# A helical minibinder against RaiA

The target was RaiA, a bacterial ribosome-associated translation inhibitor.

Target sequence: MKTDIRGVKKLISPAIREHAKRRIHFALGRFEDRILSLTLRLSDPNGPRGGKDKCCKIEAKLRGPSALFVEETGADLYAAIDLAVERLGHAIRRHVEKRKDVPRRAQPVFGWANLRE

Starting binder: MSSLSREEIEELARLARAIDELLQAMGLSESEQEEKSKRIYELIFGILEAGKAEKRRSVFNALASLIERGEKSPEEAEKAYEEILRVFEEKSRQ

The predicted pose of the binder on its target:
Amino acid sequence: MKTDIRGVKKLISPAIREHAKRRIHFALGRFEDRILSLTLRLSDPNGPRGGKDKCCKIEAKLRGPSALFVEETGADLYAAIDLAVERLGHAIRRHVEKRKDVPRRAQPVFGWANLRE
Amino acid sequence: MSSLSREEIEELARLARAIDELLQAMGLSESEQEEKSKRIYELIFGILEAGKAEKRRSVFNALASLIERGEKSPEEAEKAYEEILRVFEEKSRQ
Repeated sequence: MKTDIRGVKKLISPAIREHAKRRIHFALGRFEDRILSLTLRLSDPNGPRGGKDKCCKIEAKLRGPSALFVEETGADLYAAIDLAVERLGHAIRRHVEKRKDVPRRAQPVFGWANLRE
Repeated sequence: MSSLSREEIEELARLARAIDELLQAMGLSESEQEEKSKRIYELIFGILEAGKAEKRRSVFNALASLIERGEKSPEEAEKAYEEILRVFEEKSRQ
């Protein structure tokens, strides 16, 4: 699972990078075989004026080519990251469950295919 | 499989902010901050991954009194970081 963290360089400390990496592995590690890549975009649109405006957007590219997008805000970047990762975990779980609930598409029956001319 | 309660998420966020503030106060290079971050986050998430809710609560409770907001000199920040690290090392052995 490839993870890329982007944003204004002043927002992205080594501590934030490690937090995001560890938090992602903790919450999403069970889906590692389903996730091709994660891209996190961190922003602070209101800057030093404060409030719950720190933002984390995550794009997840999944196998079976699909993509999921989540966005959360918080009072700080750590909170925004944590909320976004949690929401993404729910979205991925829901996506996986939908594919399990769909009846299997008809596949060639190998014995039958071998009998055809 | 691994999920944190709402309370645990909030406690982790408070701890993470405190660590970030300490590392920045030390005046370290980005390489040094990265190394110290990897060291302490390995301990934190090792406990979270291995422990039950009771052990997680014990760790956060032990750290609550050590997390002090406010400006610190580089020396004070280093002392606070080492104390937090020591607490996590002790709890990881229990």

The 94-residue binder laid its first two helices against a largely helical face of RaiA. Helix 1 met the target's His19, Tyr78 and Asp82, while helix 2 ran from the target's Pro14 to Phe26. All structures and binding outcomes here were computed, not measured. Each mutant was made from, and compared with, the best design so far, called the incumbent.

## Alanine 16 to lysine, leucine 48 to arginine

The binder's Ala16 lay against RaiA's His19 and Tyr78, and Leu48 against its Phe26. Predicted affinity decreased sharply, and no reliable binding mode emerged. Long, charged side chains probably suited these aromatic surfaces poorly.

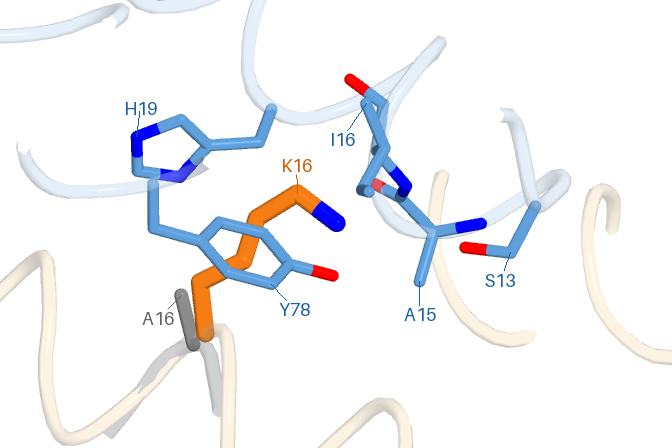
Alanine 16 to lysine near RaiA's His19 and Tyr78, with the old side chain gray, the new one orange and target residues blue. In every panel, a dashed line is a polar contact in that particular model; the text goes by what most predictions agree on, which may be fewer bonds.

## Alanine 13 to aspartate, aspartate 20 to tyrosine, lysine 38 to arginine, glutamate 49 to lysine

The binder's Ala13 touched RaiA's Tyr78, and Asp20 hydrogen-bonded to that tyrosine and to Ser13. Lys38 and Glu49 met the target's Glu18 and Phe26, respectively. The mutant ranked far worse and could not be placed with confidence. Disrupting the Tyr78 patch was one plausible cause.

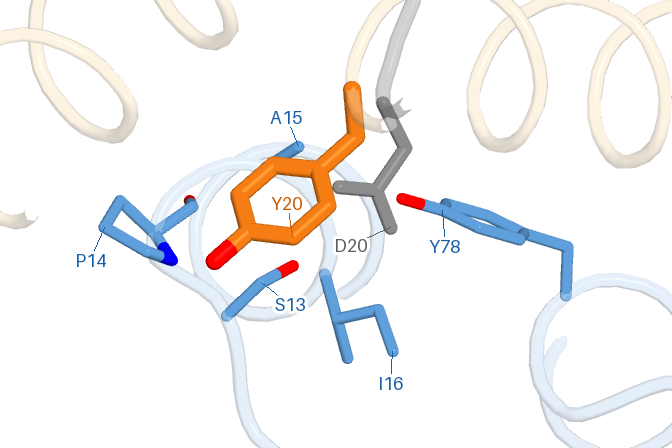
Aspartate 20 to tyrosine near RaiA's Ser13, Ala15 and Tyr78.

## Glutamine 33 to leucine, glutamate 34 to isoleucine

In helix 2, Gln33 rested on RaiA's Pro14, which Glu34 only grazed. The pair was expected to reduce affinity greatly. The complex was too uncertain to explain why nonpolar replacements fared so poorly beside a proline.

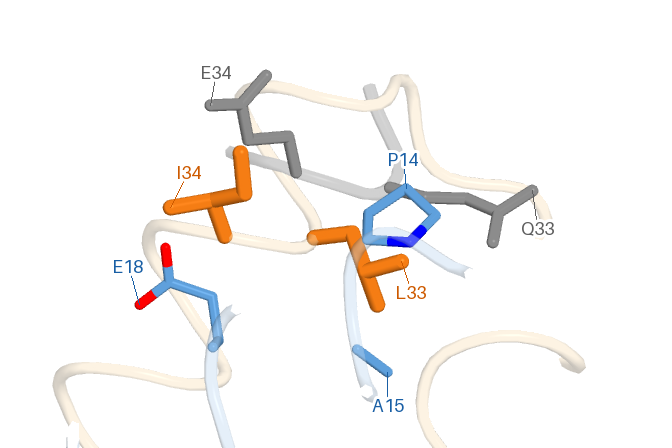
Glutamine 33 to leucine and glutamate 34 to isoleucine near RaiA's Pro14 and Glu18.

## Alanine 16 to leucine, glutamate 30 to proline, tyrosine 41 to leucine, glutamate 42 to glycine

Like Ala16, the binder's Tyr41 met RaiA's His19, hydrogen-bonding to it while lying against Glu18 and Arg22. Glu30 and Glu42 brushed the target's Pro14 and Arg22. A much weaker binder was predicted, with no settled orientation. Leucine could not supply the hydrogen bond, and proline and glycine may have destabilized helix 2.

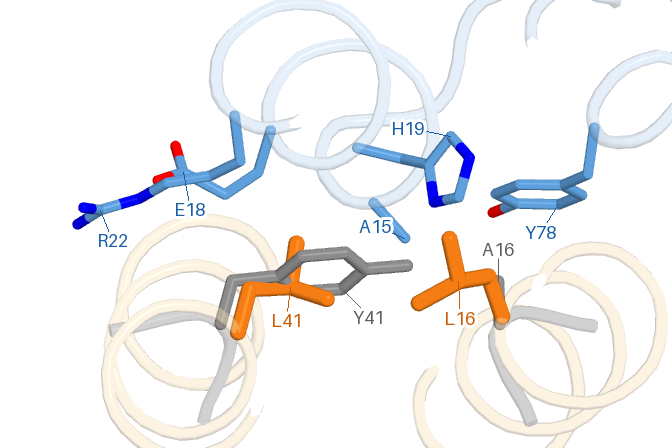
Tyrosine 41 to leucine and alanine 16 to leucine near RaiA's Glu18, His19 and Tyr78.

## Aspartate 20 to methionine, glutamate 49 to serine

The binder's Asp20 hydrogen-bonded to RaiA's Ser13 and Tyr78, and Glu49 leaned on its Phe26. This mutant ranked worse. Met20 still touched the target's Ala15 and Tyr78 but lacked the hydrogen bonds, and Ser49 hardly reached Phe26. A new salt bridge from the binder's Arg6 to RaiA's Glu72 apparently could not compensate.

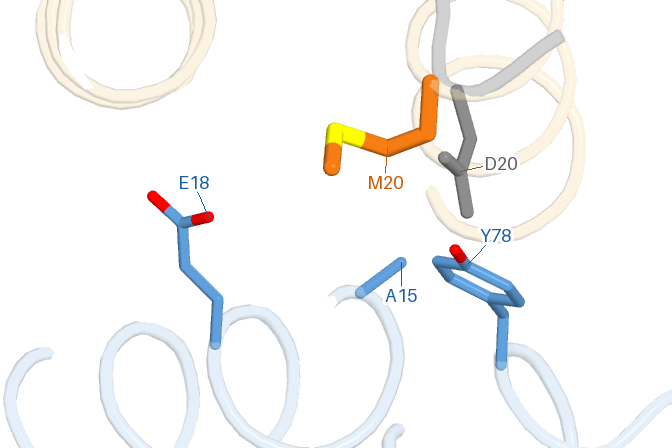
Aspartate 20 to methionine near RaiA's Ala15, Glu18 and Tyr78.

## Methionine 1 to tryptophan, glutamine 33 to phenylalanine, serine 37 to tryptophan, tyrosine 41 to lysine

The binder's Met1 had no steady partner, while Gln33, Ser37 and Tyr41 lined RaiA from Pro14 to Arg22. The substitutions were predicted to be very harmful, leaving no dependable complex. Large rings may have crowded helix 2 away from the target.

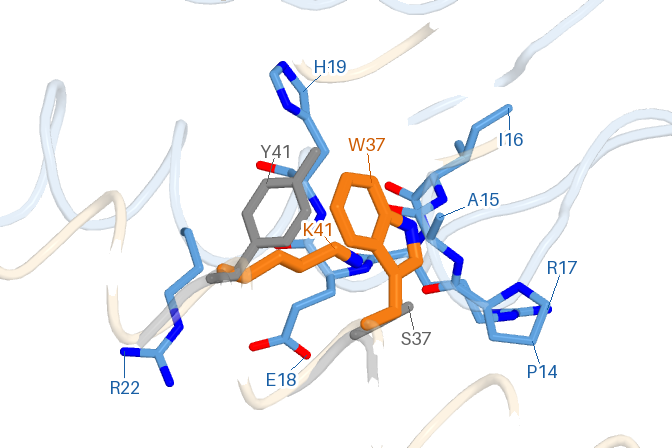
Tyrosine 41 to lysine and serine 37 to tryptophan near RaiA's Pro14, Glu18 and His19.

## Serine 2 to phenylalanine, glutamate 34 to tyrosine

Both binder residues were peripheral, Ser2 skimming RaiA's Phe26 and Ala27, and Glu34 its Pro14. Predicted affinity fell steeply, and the placement became uncertain. Such faint original contacts did not account for the loss.

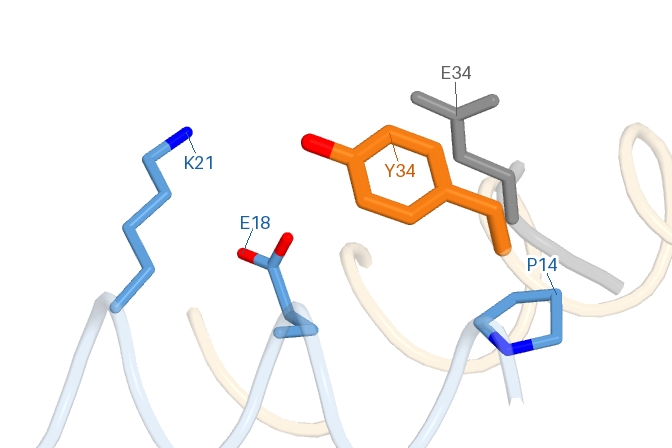
Glutamate 34 to tyrosine near RaiA's Pro14, Glu18 and Lys21.

## Alanine 16 to isoleucine, aspartate 20 to serine, glutamate 42 to aspartate, phenylalanine 45 to tryptophan

The binder's Ala16 and Asp20 flanked RaiA's Tyr78. Phe45 nestled among the target's Arg22, Arg23 and Phe26, and Glu42 grazed Arg22. The mutant ranked far worse, without a credible binding mode. Added bulk at 16 and 45, or shorter reach at 20, could each have contributed.

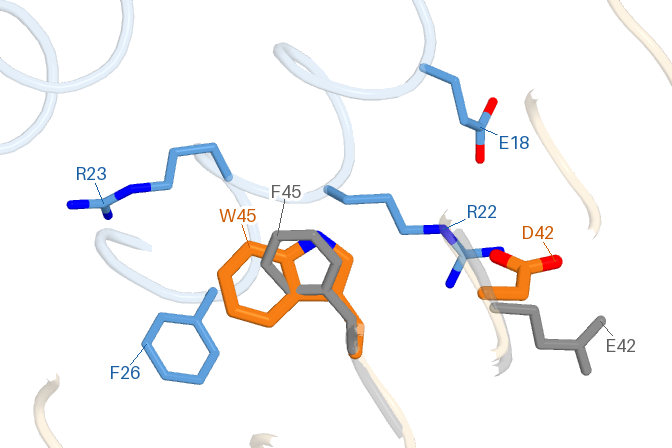
Phenylalanine 45 to tryptophan and glutamate 42 to aspartate near RaiA's Arg22, Arg23 and Phe26.

## Serine 37 to alanine, serine 92 to arginine

The binder's Ser37 sat against RaiA's Glu18, whereas Ser92, in helix 4, had no lasting target contact. Predicted affinity increased, and the mutant became the incumbent, with both substitutions carried forward. Ala37 kept the Glu18 contact, and Arg92 gained none. Alanine may have steadied the helix while staying small, though its effect was not isolated.

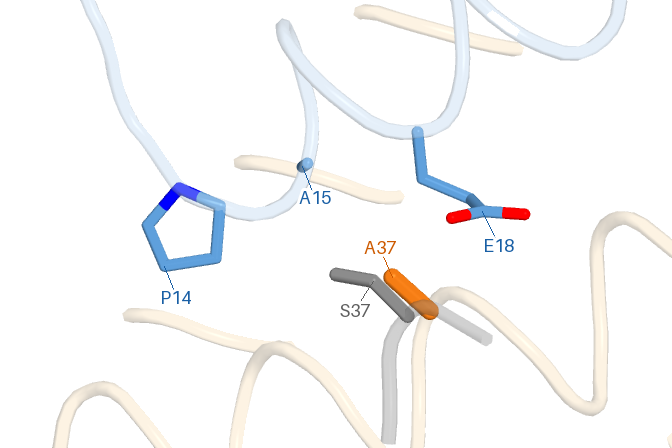
Serine 37 to alanine near RaiA's Pro14, Ala15 and Glu18.

## Leucine 12 to phenylalanine, phenylalanine 88 to leucine

The binder's Leu12 lay on RaiA's His19, and Phe88 was outside the interface. Together the substitutions were expected to reduce affinity markedly. Yet Phe12 still met His19, and the binder's Ala37 gained the target's Ala15, so the contacts offered no explanation.

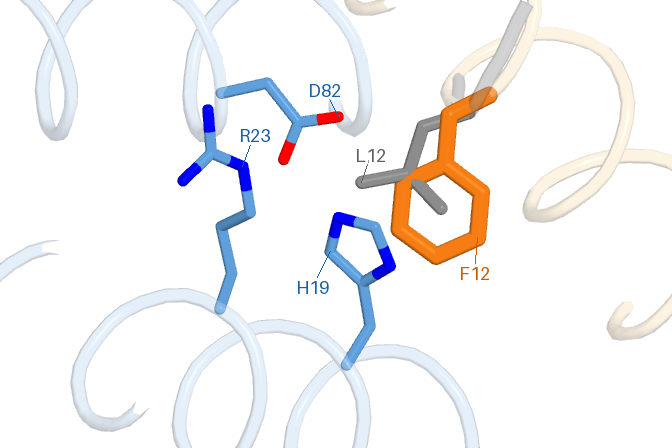
Leucine 12 to phenylalanine near RaiA's His19, Arg23 and Asp82.

## Methionine 26 to glutamine, glycine 51 to alanine, alanine 62 to serine, phenylalanine 88 to leucine

None of these binder residues steadily touched RaiA. The set was predicted to be helpful, and all four were kept in the new incumbent. They remained off the interface, suggesting an indirect effect through the fold. The binder's Ala37 gained the target's Ala15, but it had also done so in the previous mutant. Leu88, shared by both, was evidently tolerable in this company.

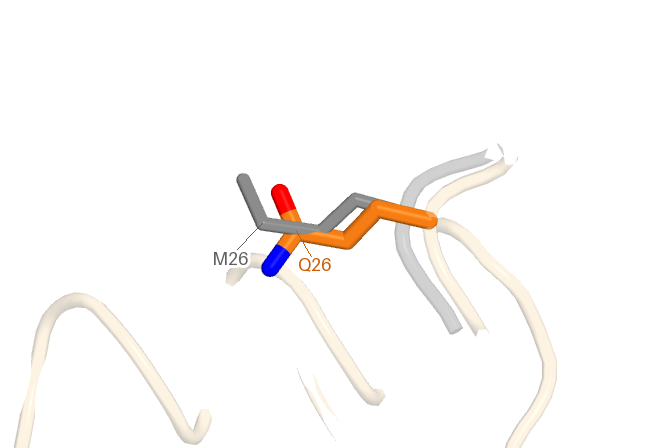
Methionine 26 to glutamine, with no target residue close enough to be drawn.

## Serine 3 to asparagine, leucine 12 to methionine, alanine 16 to methionine, phenylalanine 45 to tryptophan

The incumbent's Ser3 hydrogen-bonded to RaiA's Glu86, Leu12 and Ala16 met its His19, and Phe45 contacted Arg22, Arg23 and Phe26. This mutant was expected to be a far weaker binder. It shifted on the target: Asn3 and Met12 lost their partners, Met16 kept only glancing contacts, and Trp45 left Arg22. The larger side chains probably no longer fitted the original arrangement.

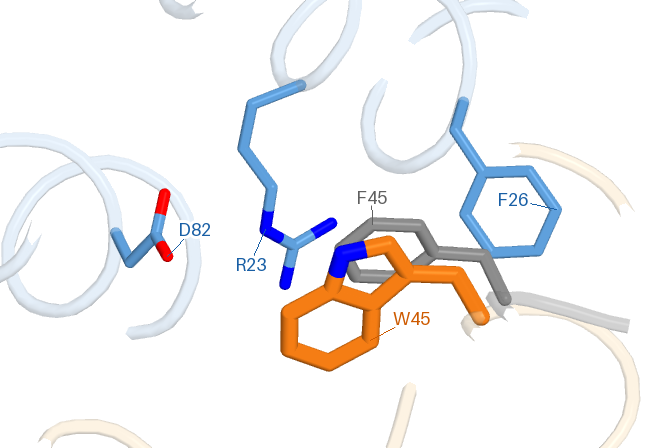
Phenylalanine 45 to tryptophan near RaiA's Arg23, Phe26 and Asp82.

## Leucine 12 to glutamine, glutamate 34 to tyrosine, glutamate 42 to lysine, phenylalanine 45 to proline

The binder's Leu12 touched RaiA's His19, Glu34 brushed Pro14, and Glu42 and Phe45 shared Arg22. Predicted affinity dropped heavily, and no trustworthy complex was obtained. Proline likely distorted helix 2, and Lys42 may have repelled the target's arginine.

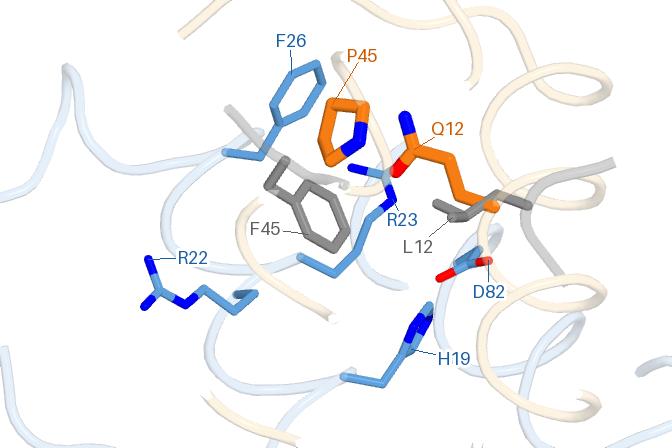
Phenylalanine 45 to proline and leucine 12 to glutamine near RaiA's His19, Arg22 and Phe26.

## Alanine 37 to leucine, glutamate 49 to aspartate

The binder's Ala37 fitted against RaiA's Ala15 and Glu18, and Glu49 against its Phe26. The mutant ranked much worse. Leu37 additionally reached the target's Pro14, but Asp49 scarcely met Phe26. Hydrogen bonds from the binder's Asp20 to Ser13 and from its Leu4 backbone to Glu86 disappeared. Leucine may have wedged the partners apart.

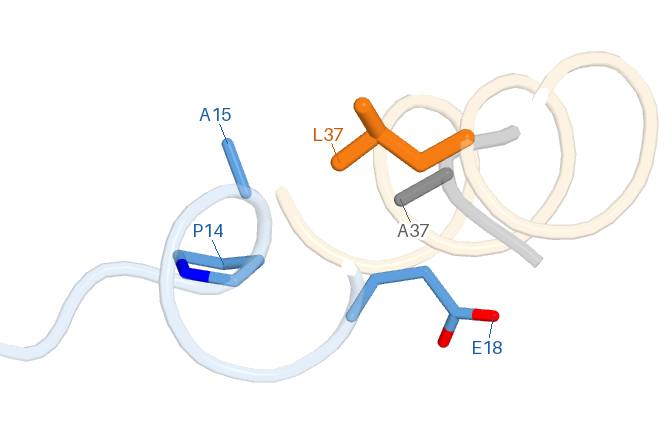
Alanine 37 to leucine near RaiA's Pro14, Ala15 and Glu18.

## Serine 3 to asparagine, arginine 17 to asparagine, tyrosine 41 to leucine, glutamate 42 to tyrosine

The binder's Ser3 and Tyr41 hydrogen-bonded to RaiA's Glu86 and His19, Arg17 formed a salt bridge with its Asp76, and Glu42 met Arg22. The changes were predicted to be severely harmful, and the binder's position was unresolved. Losing several polar anchors at once was the likely reason.

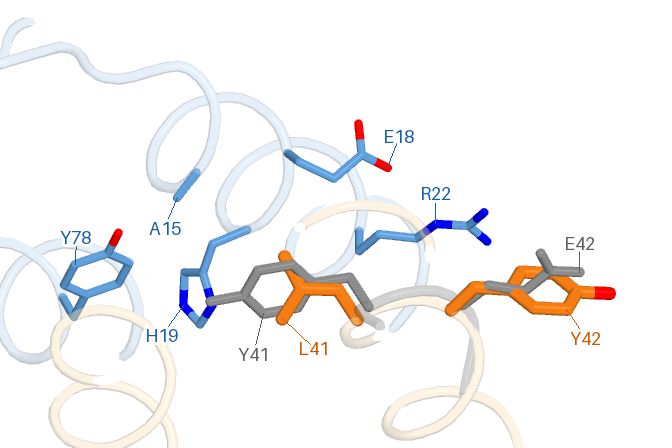
Tyrosine 41 to leucine and glutamate 42 to tyrosine near RaiA's Glu18, His19 and Arg22.

## Leucine 12 to phenylalanine, alanine 53 to serine

The binder's Leu12 rested on RaiA's His19, while Ala53, in helix 3, made no steady contact. Predicted affinity was essentially unchanged, and the incumbent stayed. The binder shifted, leaving Phe12 only grazing His19 and breaking Ser3's bond to the target's Glu86. New salt bridges, from the binder's Arg6 and Asp20 to RaiA's Glu72 and Arg22, may have offset this. The cost of Phe12 thus seemed to depend on context.

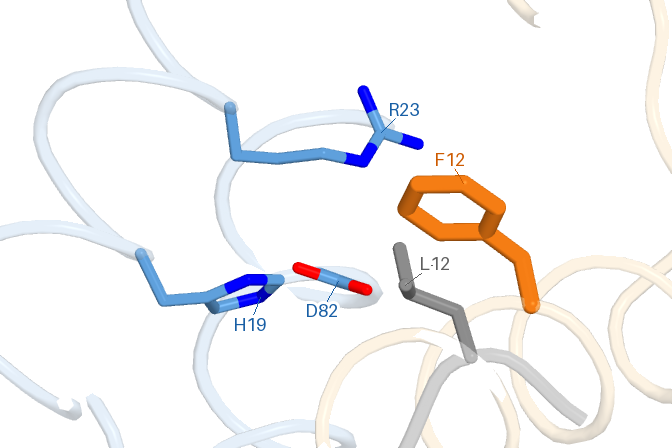
Leucine 12 to phenylalanine beside RaiA's His19, Arg23 and Asp82.

## The resulting design

The best design combined serine 37 to alanine, serine 92 to arginine, methionine 26 to glutamine, glycine 51 to alanine, alanine 62 to serine and phenylalanine 88 to leucine. It ranked far better than the start, with a confidently predicted interface.

Final sequence: MSSLSREEIEELARLARAIDELLQAQGLSESEQEEKAKRIYELIFGILEAAKAEKRRSVFNSLASLIERGEKSPEEAEKAYEEILRVLEEKRRQ

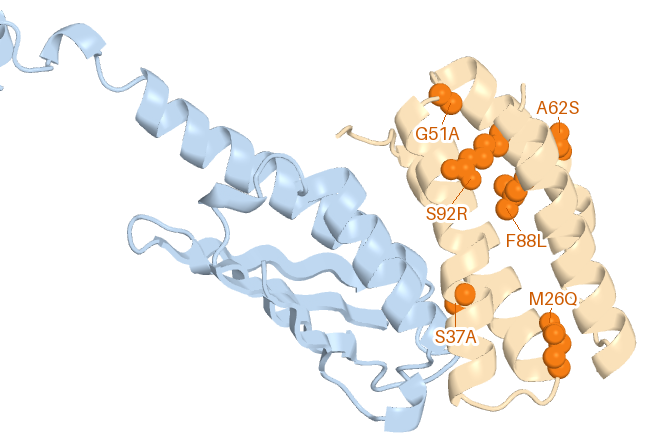
The final complex, with RaiA pale blue, the binder pale orange and side chains differing from the start as orange spheres.

## What RaiA wants from a binder

The predictions favored small binder residues where the helices approached closely: Ala13 and Ala16 at RaiA's Tyr78, and Ala37 at its Ala15 and Glu18. Larger nonpolar side chains covered the rest, with Ile9 on the target's Leu83, Leu12 on His19, and Leu4, Phe45 and Leu48 around Phe26, which Glu49 was also long enough to reach.

The favored polar anchors were the binder's Asp20 to RaiA's Ser13 and Tyr78, Tyr41 to His19, Arg17 to Asp76, and Ser3 and the Leu4 backbone to Glu86.

The predictions disfavored bulk at binder positions 16 and 37, hydrophobic replacements at 33 and 34, shorter residues at 49, proline in helix 2 and loss of the polar anchors. Because substitutions always came in groups, these remain inferences about individual positions.